# Designing a minibinder against a chlamydial HPr protein

A histidine, set in a loop just ahead of a helix, is the landmark of this site on the HPr family phosphocarrier protein from Chlamydiia.

Target sequence: MEEKVEANVKVKNKLGLHVRPATQIARILQKRKAKVTLTYKGQSVNARSIMSIMILAAPKNAQLKIEVEGRDASATLKDILSAFHQKFGEDG

Starting binder, 89 residues: DKKLMKKLVKEMKKADKVILEAEPDDPEAEKVLDVLGEIQVIFRDAKENNGGKYSPKDLKKLRKLLKKLKKHVDKLEKILAIKKKLNNQ

The predicted pose of the binder on its target:
């Protein structure tokens, strides 16, 4: 059965959603089938594209909405939230 | 200006594809990511502080970064092609 889940998340790493965090998100999604949309200040992008995430350029403390739709939506959301909570392995 | 940006976007799309095909932590993929990051800084600054326009200094730097990006993308593509050949044996 298809799932649709969403969450709000805060960017905790010092440099924000630059190319390295964008790549980690896209690589997480390579293992998943769900559709993932990131929204920041009204701009929505496909999270599977590194360039699309880079365009958001969300800084530290930015609040984003994550929308996930698919059979593995809950598991996919959990993976993405974990990456944000771990600051993408970067300094806060 | 338009011609440079079109070439840059095209190369960045190639970079996106090869980075996602590469192994995590591939040293050559890291070099591609570094160049993309420098490009992003220039894009963001122009958008936020210059009405989406690029100064001659920014354009000169973007030309250098495009050349550097092509170099690292080409090298990564060759590495990936070799790995594909070996997996087919």
């Amino acid at each position: 059965m298809e799932e649709k889940v969403e969450a709000n998340v805060k960017v905790k790493n010092k440099l924000g959603l630059h190319v390295r965090p964008a790549t980690q998100i896209a690589r997480i999604l390579q293992k998943r089938k769900a559709k993932v949309t990131l929204t920041y200040k009204g701009q929505s992008v496909n999270a599977r594209s590194i360039m699309s995430i880079m365009i958001l350029a969300a800084p530290k403390n930015a609040q984003l909405k994550i929308e996930v739709e698919g059979r593995d939506a809950s598991a996919t959301l959990k993976d993405i939230l974990s990456a944000f909570h771990q600051k993408f392995g970067e300094d806060g | 200006d338009k011609k440079l940006m079109k070439k840059l976007v095209k190369e960045m799309k190639k970079a996106d594809k090869v980075i996602l095909e590469a192994e995590p932590d591939d040293p050559e993929a890291e070099k591609v990511l570094d160049v993309l990051g420098e490009i992003q800084v220039i894009f963001r600054d122009a958008k936020e502080n210059n009405g989406g326009k690029y100064s001659p200094k920014d354009l000169k730097k973007l030309r250098k970064l495009l050349k550097k990006l092509k170099k690292h993308v080409d090298k990564l593509e060759k590495i990936l092609a070799i790995k594909k050949k070996l997996n087919n044996q």

Every structure and every effect on binding here comes from a computer prediction, not a measurement. Substitutions are always in the binder, and target residues are labelled as such. Each design is made from, and compared with, the incumbent, the best design so far.

Design 1. With K13G, I19V, A29Y and G37E, the binder is predicted to hold the target more firmly. In helix 2, G37 only grazes target V19, whereas E37 packs against it, hydrogen-bonds to target H18 and forms a salt bridge with target R20. Y29 adds packing and a hydrogen bond at target R27, while positions 13 and 19 keep their contacts. E37 and Y29 are plausible contributors, though neither is tested alone. All four substitutions carry forward.

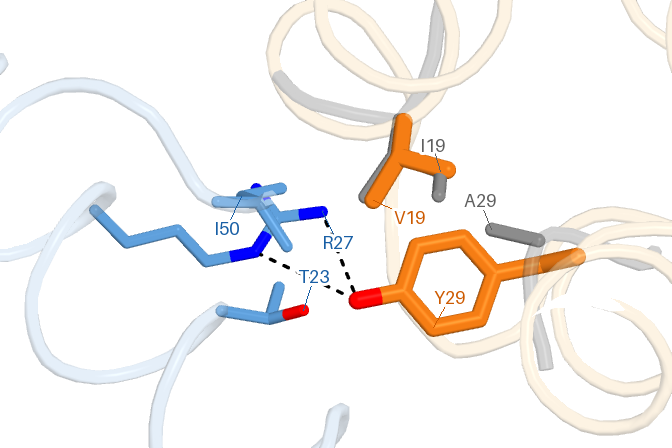
I19V and A29Y near target T23, R27 and I50, with old side chains gray, new ones orange and target residues blue. Throughout, dashed lines are the polar contacts of just the one model drawn; the description keeps to bonds found in a majority of the models.

Design 2. With V9Y, M12I and Q40Y, the predicted affinity rises. Q40 hydrogen-bonds to the backbone of target L17 and M54; Y40 instead lies against target L17, H18, V19, M54 and A57, a largely nonpolar patch that may suit a ring. In helix 1, I12 adds contact with target M54, while position 9 loosens against target M51. This becomes the incumbent.

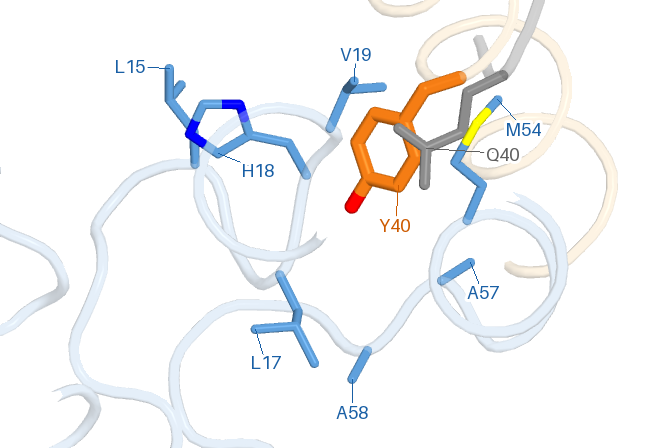
Q40Y among target L17, H18, V19, M54 and A57.

Design 3. Together, E23I, L36Y, E37D and K47R destabilize the modelled complex. The shorter D37 keeps the salt bridge to target R20 but loses the hydrogen bond to its backbone. R47 trades bonds to target Q43 and L56 for one to target I55. These losses may outweigh Y36's added contact with target I50. The incumbent stays.

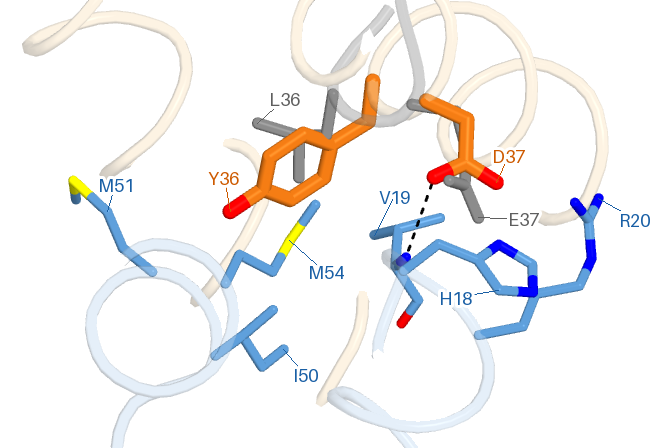
E37D and L36Y near target H18, V19, R20, I50 and M54.

Design 4. Relative to the incumbent, E23Y and E37S make the predicted interaction much weaker. Position 23 has no steady target contact before or after, so suspicion falls on S37. Small and neutral, it loses the glutamate's salt bridge and its hydrogen bonds to target H18, V19 and R20. Neither substitution is kept.

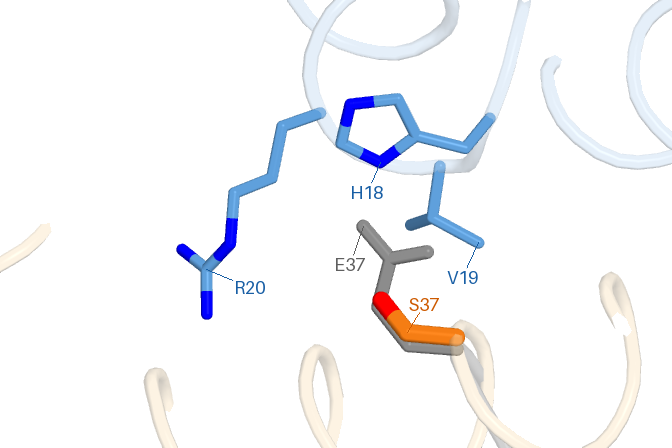
E37S beside target H18, V19 and R20.

Design 5. After I12L, L33V, D34M and E37N, computed affinity is greatly reduced. N37 still hydrogen-bonds to target H18 and V19, but positions 34 and 37 both lose salt bridges to target R20, suggesting that charge matters here. Packing also thins at positions 12 and 33. The design is set aside.

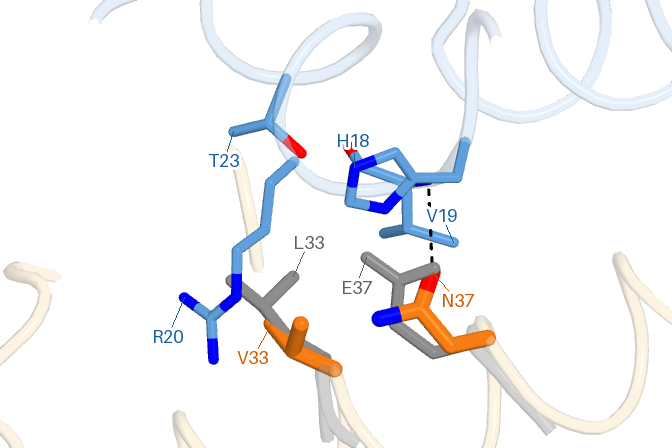
E37N and L33V near target H18, V19, R20 and T23.

Design 6. For L36M and Y40H, predicted affinity shows no real departure from the incumbent. M36 touches the same residues as the leucine. H40 covers less of the patch than tyrosine but hydrogen-bonds to the backbone of target M54, which may compensate. The incumbent retains L36 and Y40.

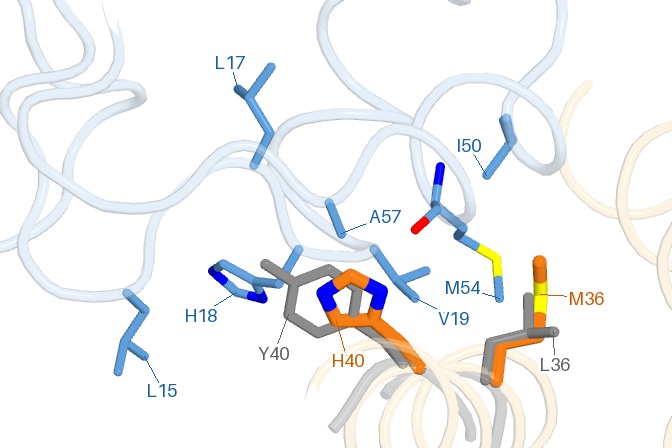
Y40H and L36M near target H18, V19, M54 and A57.

Design 7. With L20E and F43V, the binder is expected to hold the target less firmly. E20 gives up the leucine's packing against target A26, Q30 and I50, and V43 no longer reaches target M54. Either loss of nonpolar contact could be responsible, and both substitutions are dropped.

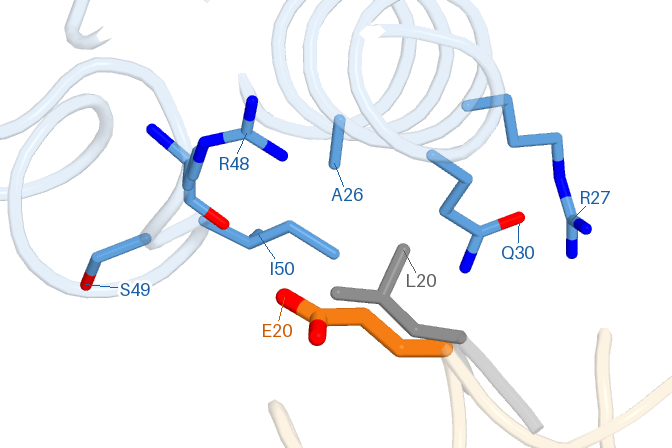
L20E near target A26, Q30 and I50.

Design 8. With D34A and Y40M, the predicted affinity falls sharply. A34 cannot pair with target R20, and E37 loses its salt bridge too, although it is not itself changed. M40 keeps target M54 and A57 but lets go of target L17, H18 and V19. Both charge pairing and packing suffer, and the incumbent stands.

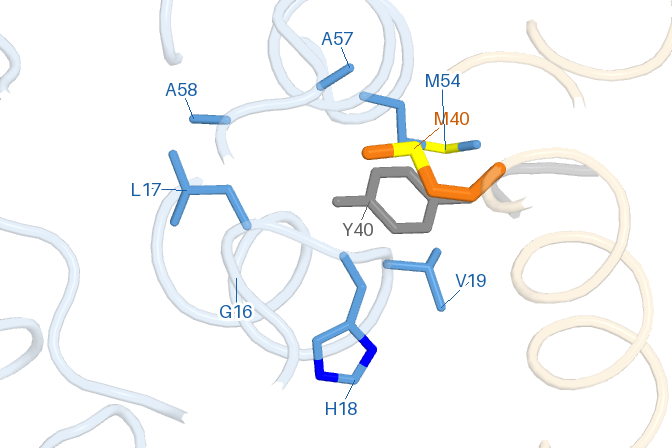
Y40M among target L17, H18, V19, M54 and A57.

Design 9. D16V and K47F destabilize the modelled complex. V16 still packs against target I50 but loses the aspartate's hydrogen bonds to target S49 and the backbone of target I50 and M51. F47 makes no lasting contact, where the lysine bonds to target Q43 and the backbone of target L56. The two effects cannot be separated, and neither substitution is kept.

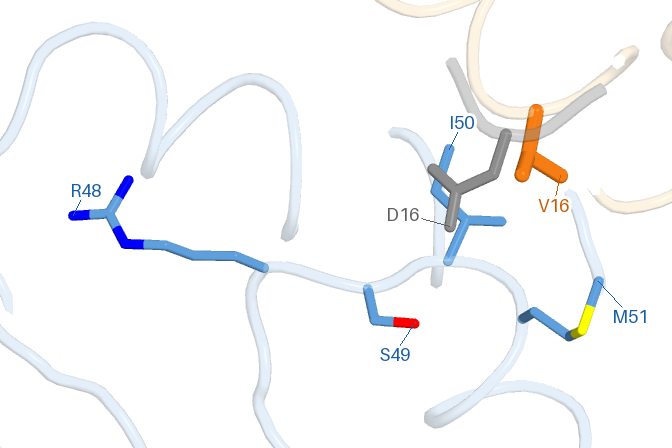
D16V beside target S49, I50 and M51.

Design 10. Relative to the incumbent, D16S and E48H make the predicted interaction stronger. E48 only brushes target P59, whereas H48 hydrogen-bonds to the backbone of target A57. Binder L20, F43 and R44 also gain packing. Notice that S16 loses the same hydrogen bonds as V16, so they appear dispensable, and design 9 may instead reflect the valine itself or the loss of K47. Both substitutions carry forward.

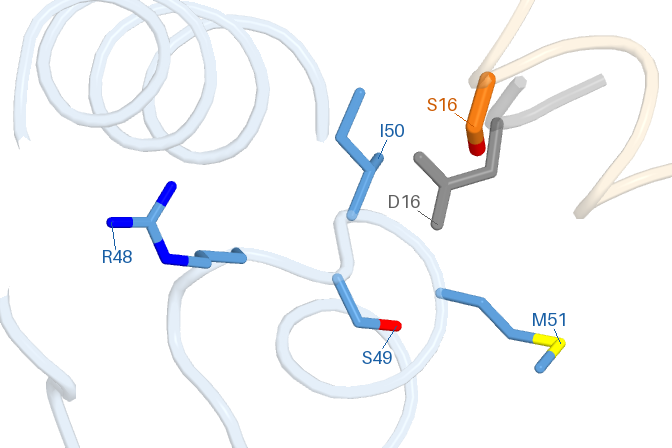
D16S beside target S49, I50 and M51.

Design 11. After V19Y, E37L and K47W, computed affinity is greatly reduced. L37 touches target H18 but cannot make the glutamate's polar contacts, and W47 loses the lysine's hydrogen bonds. Binder Y19 gains target T23, while Y29 parts from target R27. The polar losses probably dominate, and the incumbent stays.

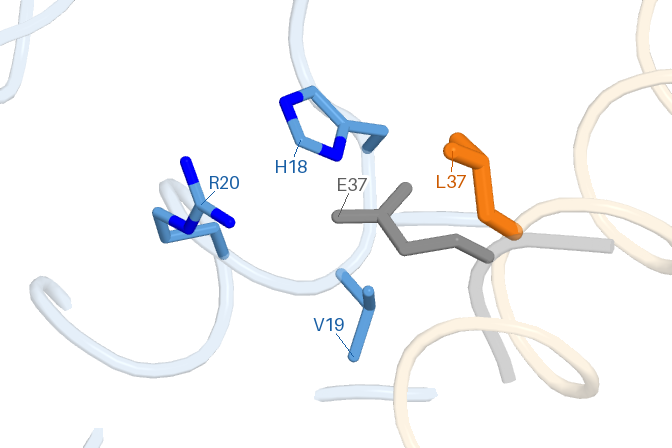
E37L beside target H18, V19 and R20.

Design 12. For I39F and Y40R, the prediction is a steep decline from the incumbent. Position 39 remains marginal. R40 keeps most of the tyrosine's partners but loses target A57, and E37 loses its hydrogen bond to target H18. The contacts hardly explain so large a drop, though a positive charge may suit this patch poorly. The design is discarded.

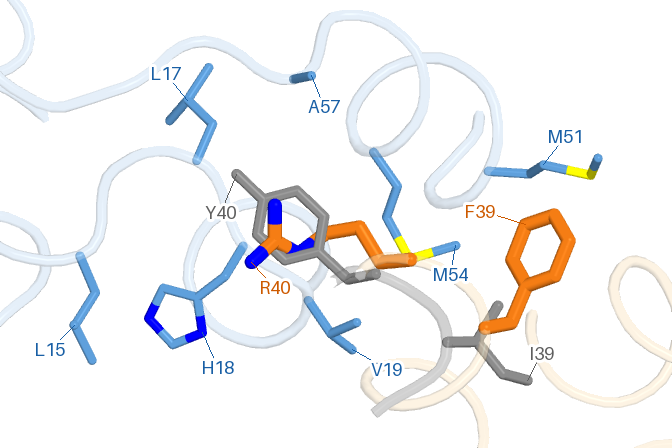
Y40R and I39F near target H18, V19, M54 and A57.

Design 13. With L20V, Y29G, L36I and Y40W, the binder is predicted to hold the target far less firmly. V20 loses target A26 and I50, G29 loses target R27, and W40 loses target V19 and A57. I36 gains target M54, but E37's bonds to the target backbone disappear. With losses so scattered, no single substitution takes the blame, and none is kept.

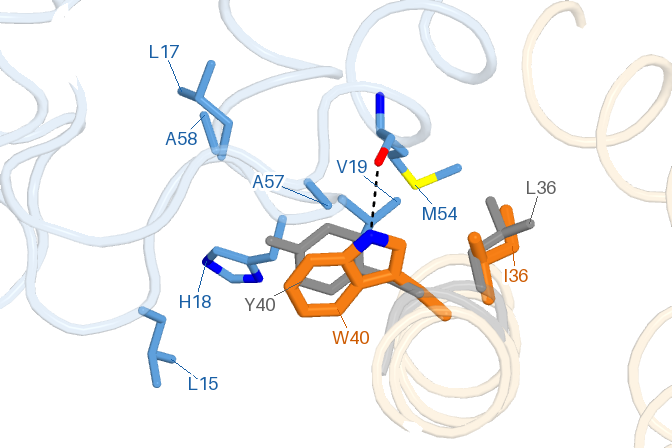
Y40W and L36I near target H18, V19, M54 and A57.

Design 14. With E37W and R44V, the predicted affinity falls steeply. V44 touches target A57 just as the arginine does. W37 rests against target L15 and H18 with no salt bridge or hydrogen bonds, suggesting that bulk cannot replace the glutamate's chemistry. The incumbent stands.

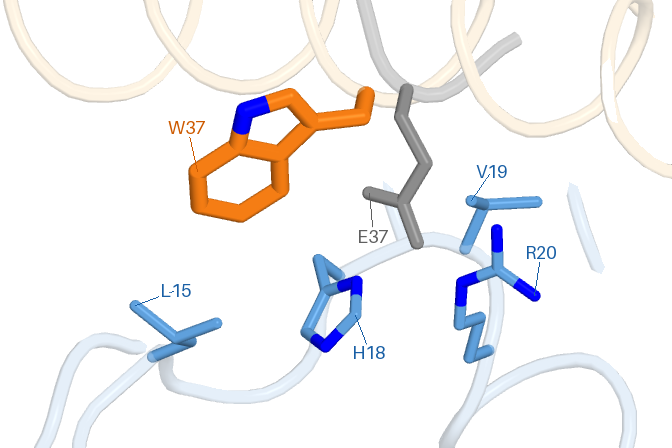
E37W beside target L15, H18, V19 and R20.

Design 15. V19I, Y40Q and H48E, all returns to starting residues, destabilize the modelled complex. I19 keeps its backbone bond to target R27. Q40 makes three hydrogen bonds to the target backbone, but positions 40 and 48 both lose target A57, and I12 and F43 lose target M54. The new bonds apparently do not repay these losses, so the design is dropped.

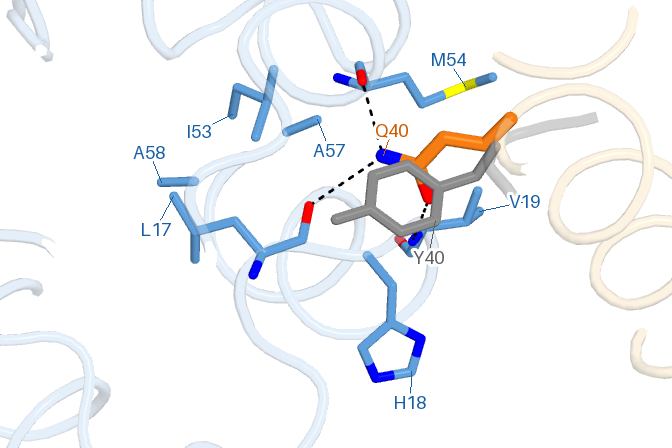
Y40Q among target L17, H18, V19, M54 and A57.

Design 16. Relative to the incumbent, A22I, L33R and I39A make the predicted interaction much weaker. L33 packs against target R20; R33 does not, and may repel it. E30's salt bridge to that arginine also vanishes, as does Y29's hold on target R27. I22 keeps its backbone bond, and A39 loses only a glancing contact. None carries forward.

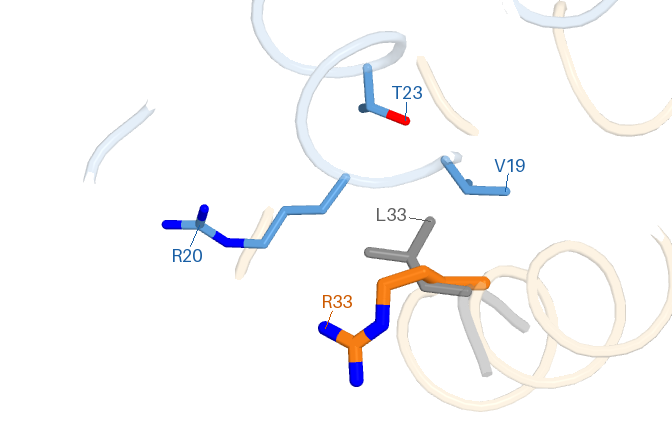
L33R near target V19, R20 and T23.

Design 17. After L20R and K47Q, computed affinity is greatly reduced. Binder R20 lacks the leucine's packing against target R27 and I50, and its charge may be unwelcome near that arginine. Q47 loses the bonds to target Q43 and L56. The incumbent stays.

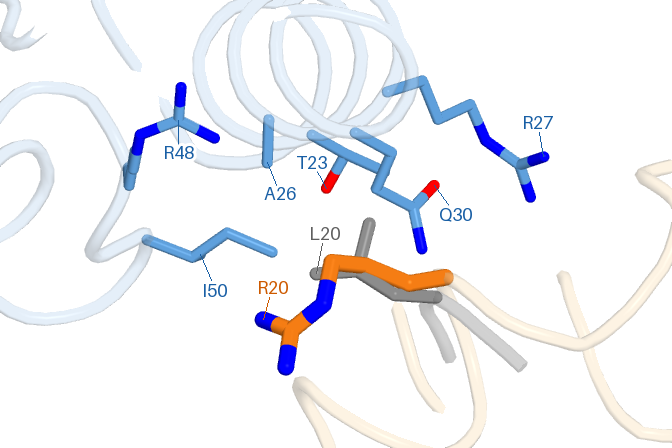
L20R near target A26, R27, Q30 and I50.

The best overall is design 10, which has a confidently modelled interface and is predicted to bind far better than the start. It carries V9Y, M12I, K13G, D16S, I19V, A29Y, G37E, Q40Y and E48H.

Final sequence: DKKLMKKLYKEIGKASKVVLEAEPDDPEYEKVLDVLEEIYVIFRDAKHNNGGKYSPKDLKKLRKLLKKLKKHVDKLEKILAIKKKLNNQ

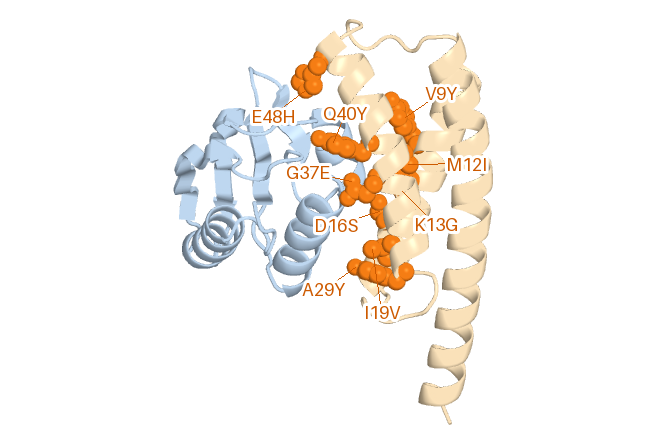
The final complex, with the target pale blue, the binder pale orange and side chains that differ from the start as orange spheres.

Because substitutions always come in groups, what this target wants at each position is an inference. The predictions most consistently favor glutamate at binder position 37, reaching target H18, V19 and R20; every design that replaces it fares worse, even with aspartate. They also favor surrounding target R20 with binder E30, D34 and L33, and placing tyrosine at 40, where histidine appears tolerable.

Elsewhere, the favored binder offers L20 to target A26 and I50, Y29 to target R27, and nonpolar I12 and F43 to target M54. It has a small serine at 16, with K47 and H48 supplying hydrogen bonds. The predictions argue against removing the acids near target R20, putting charge at 20, placing arginine at 33, replacing K47, or exchanging Y40 for tryptophan or a flexible side chain.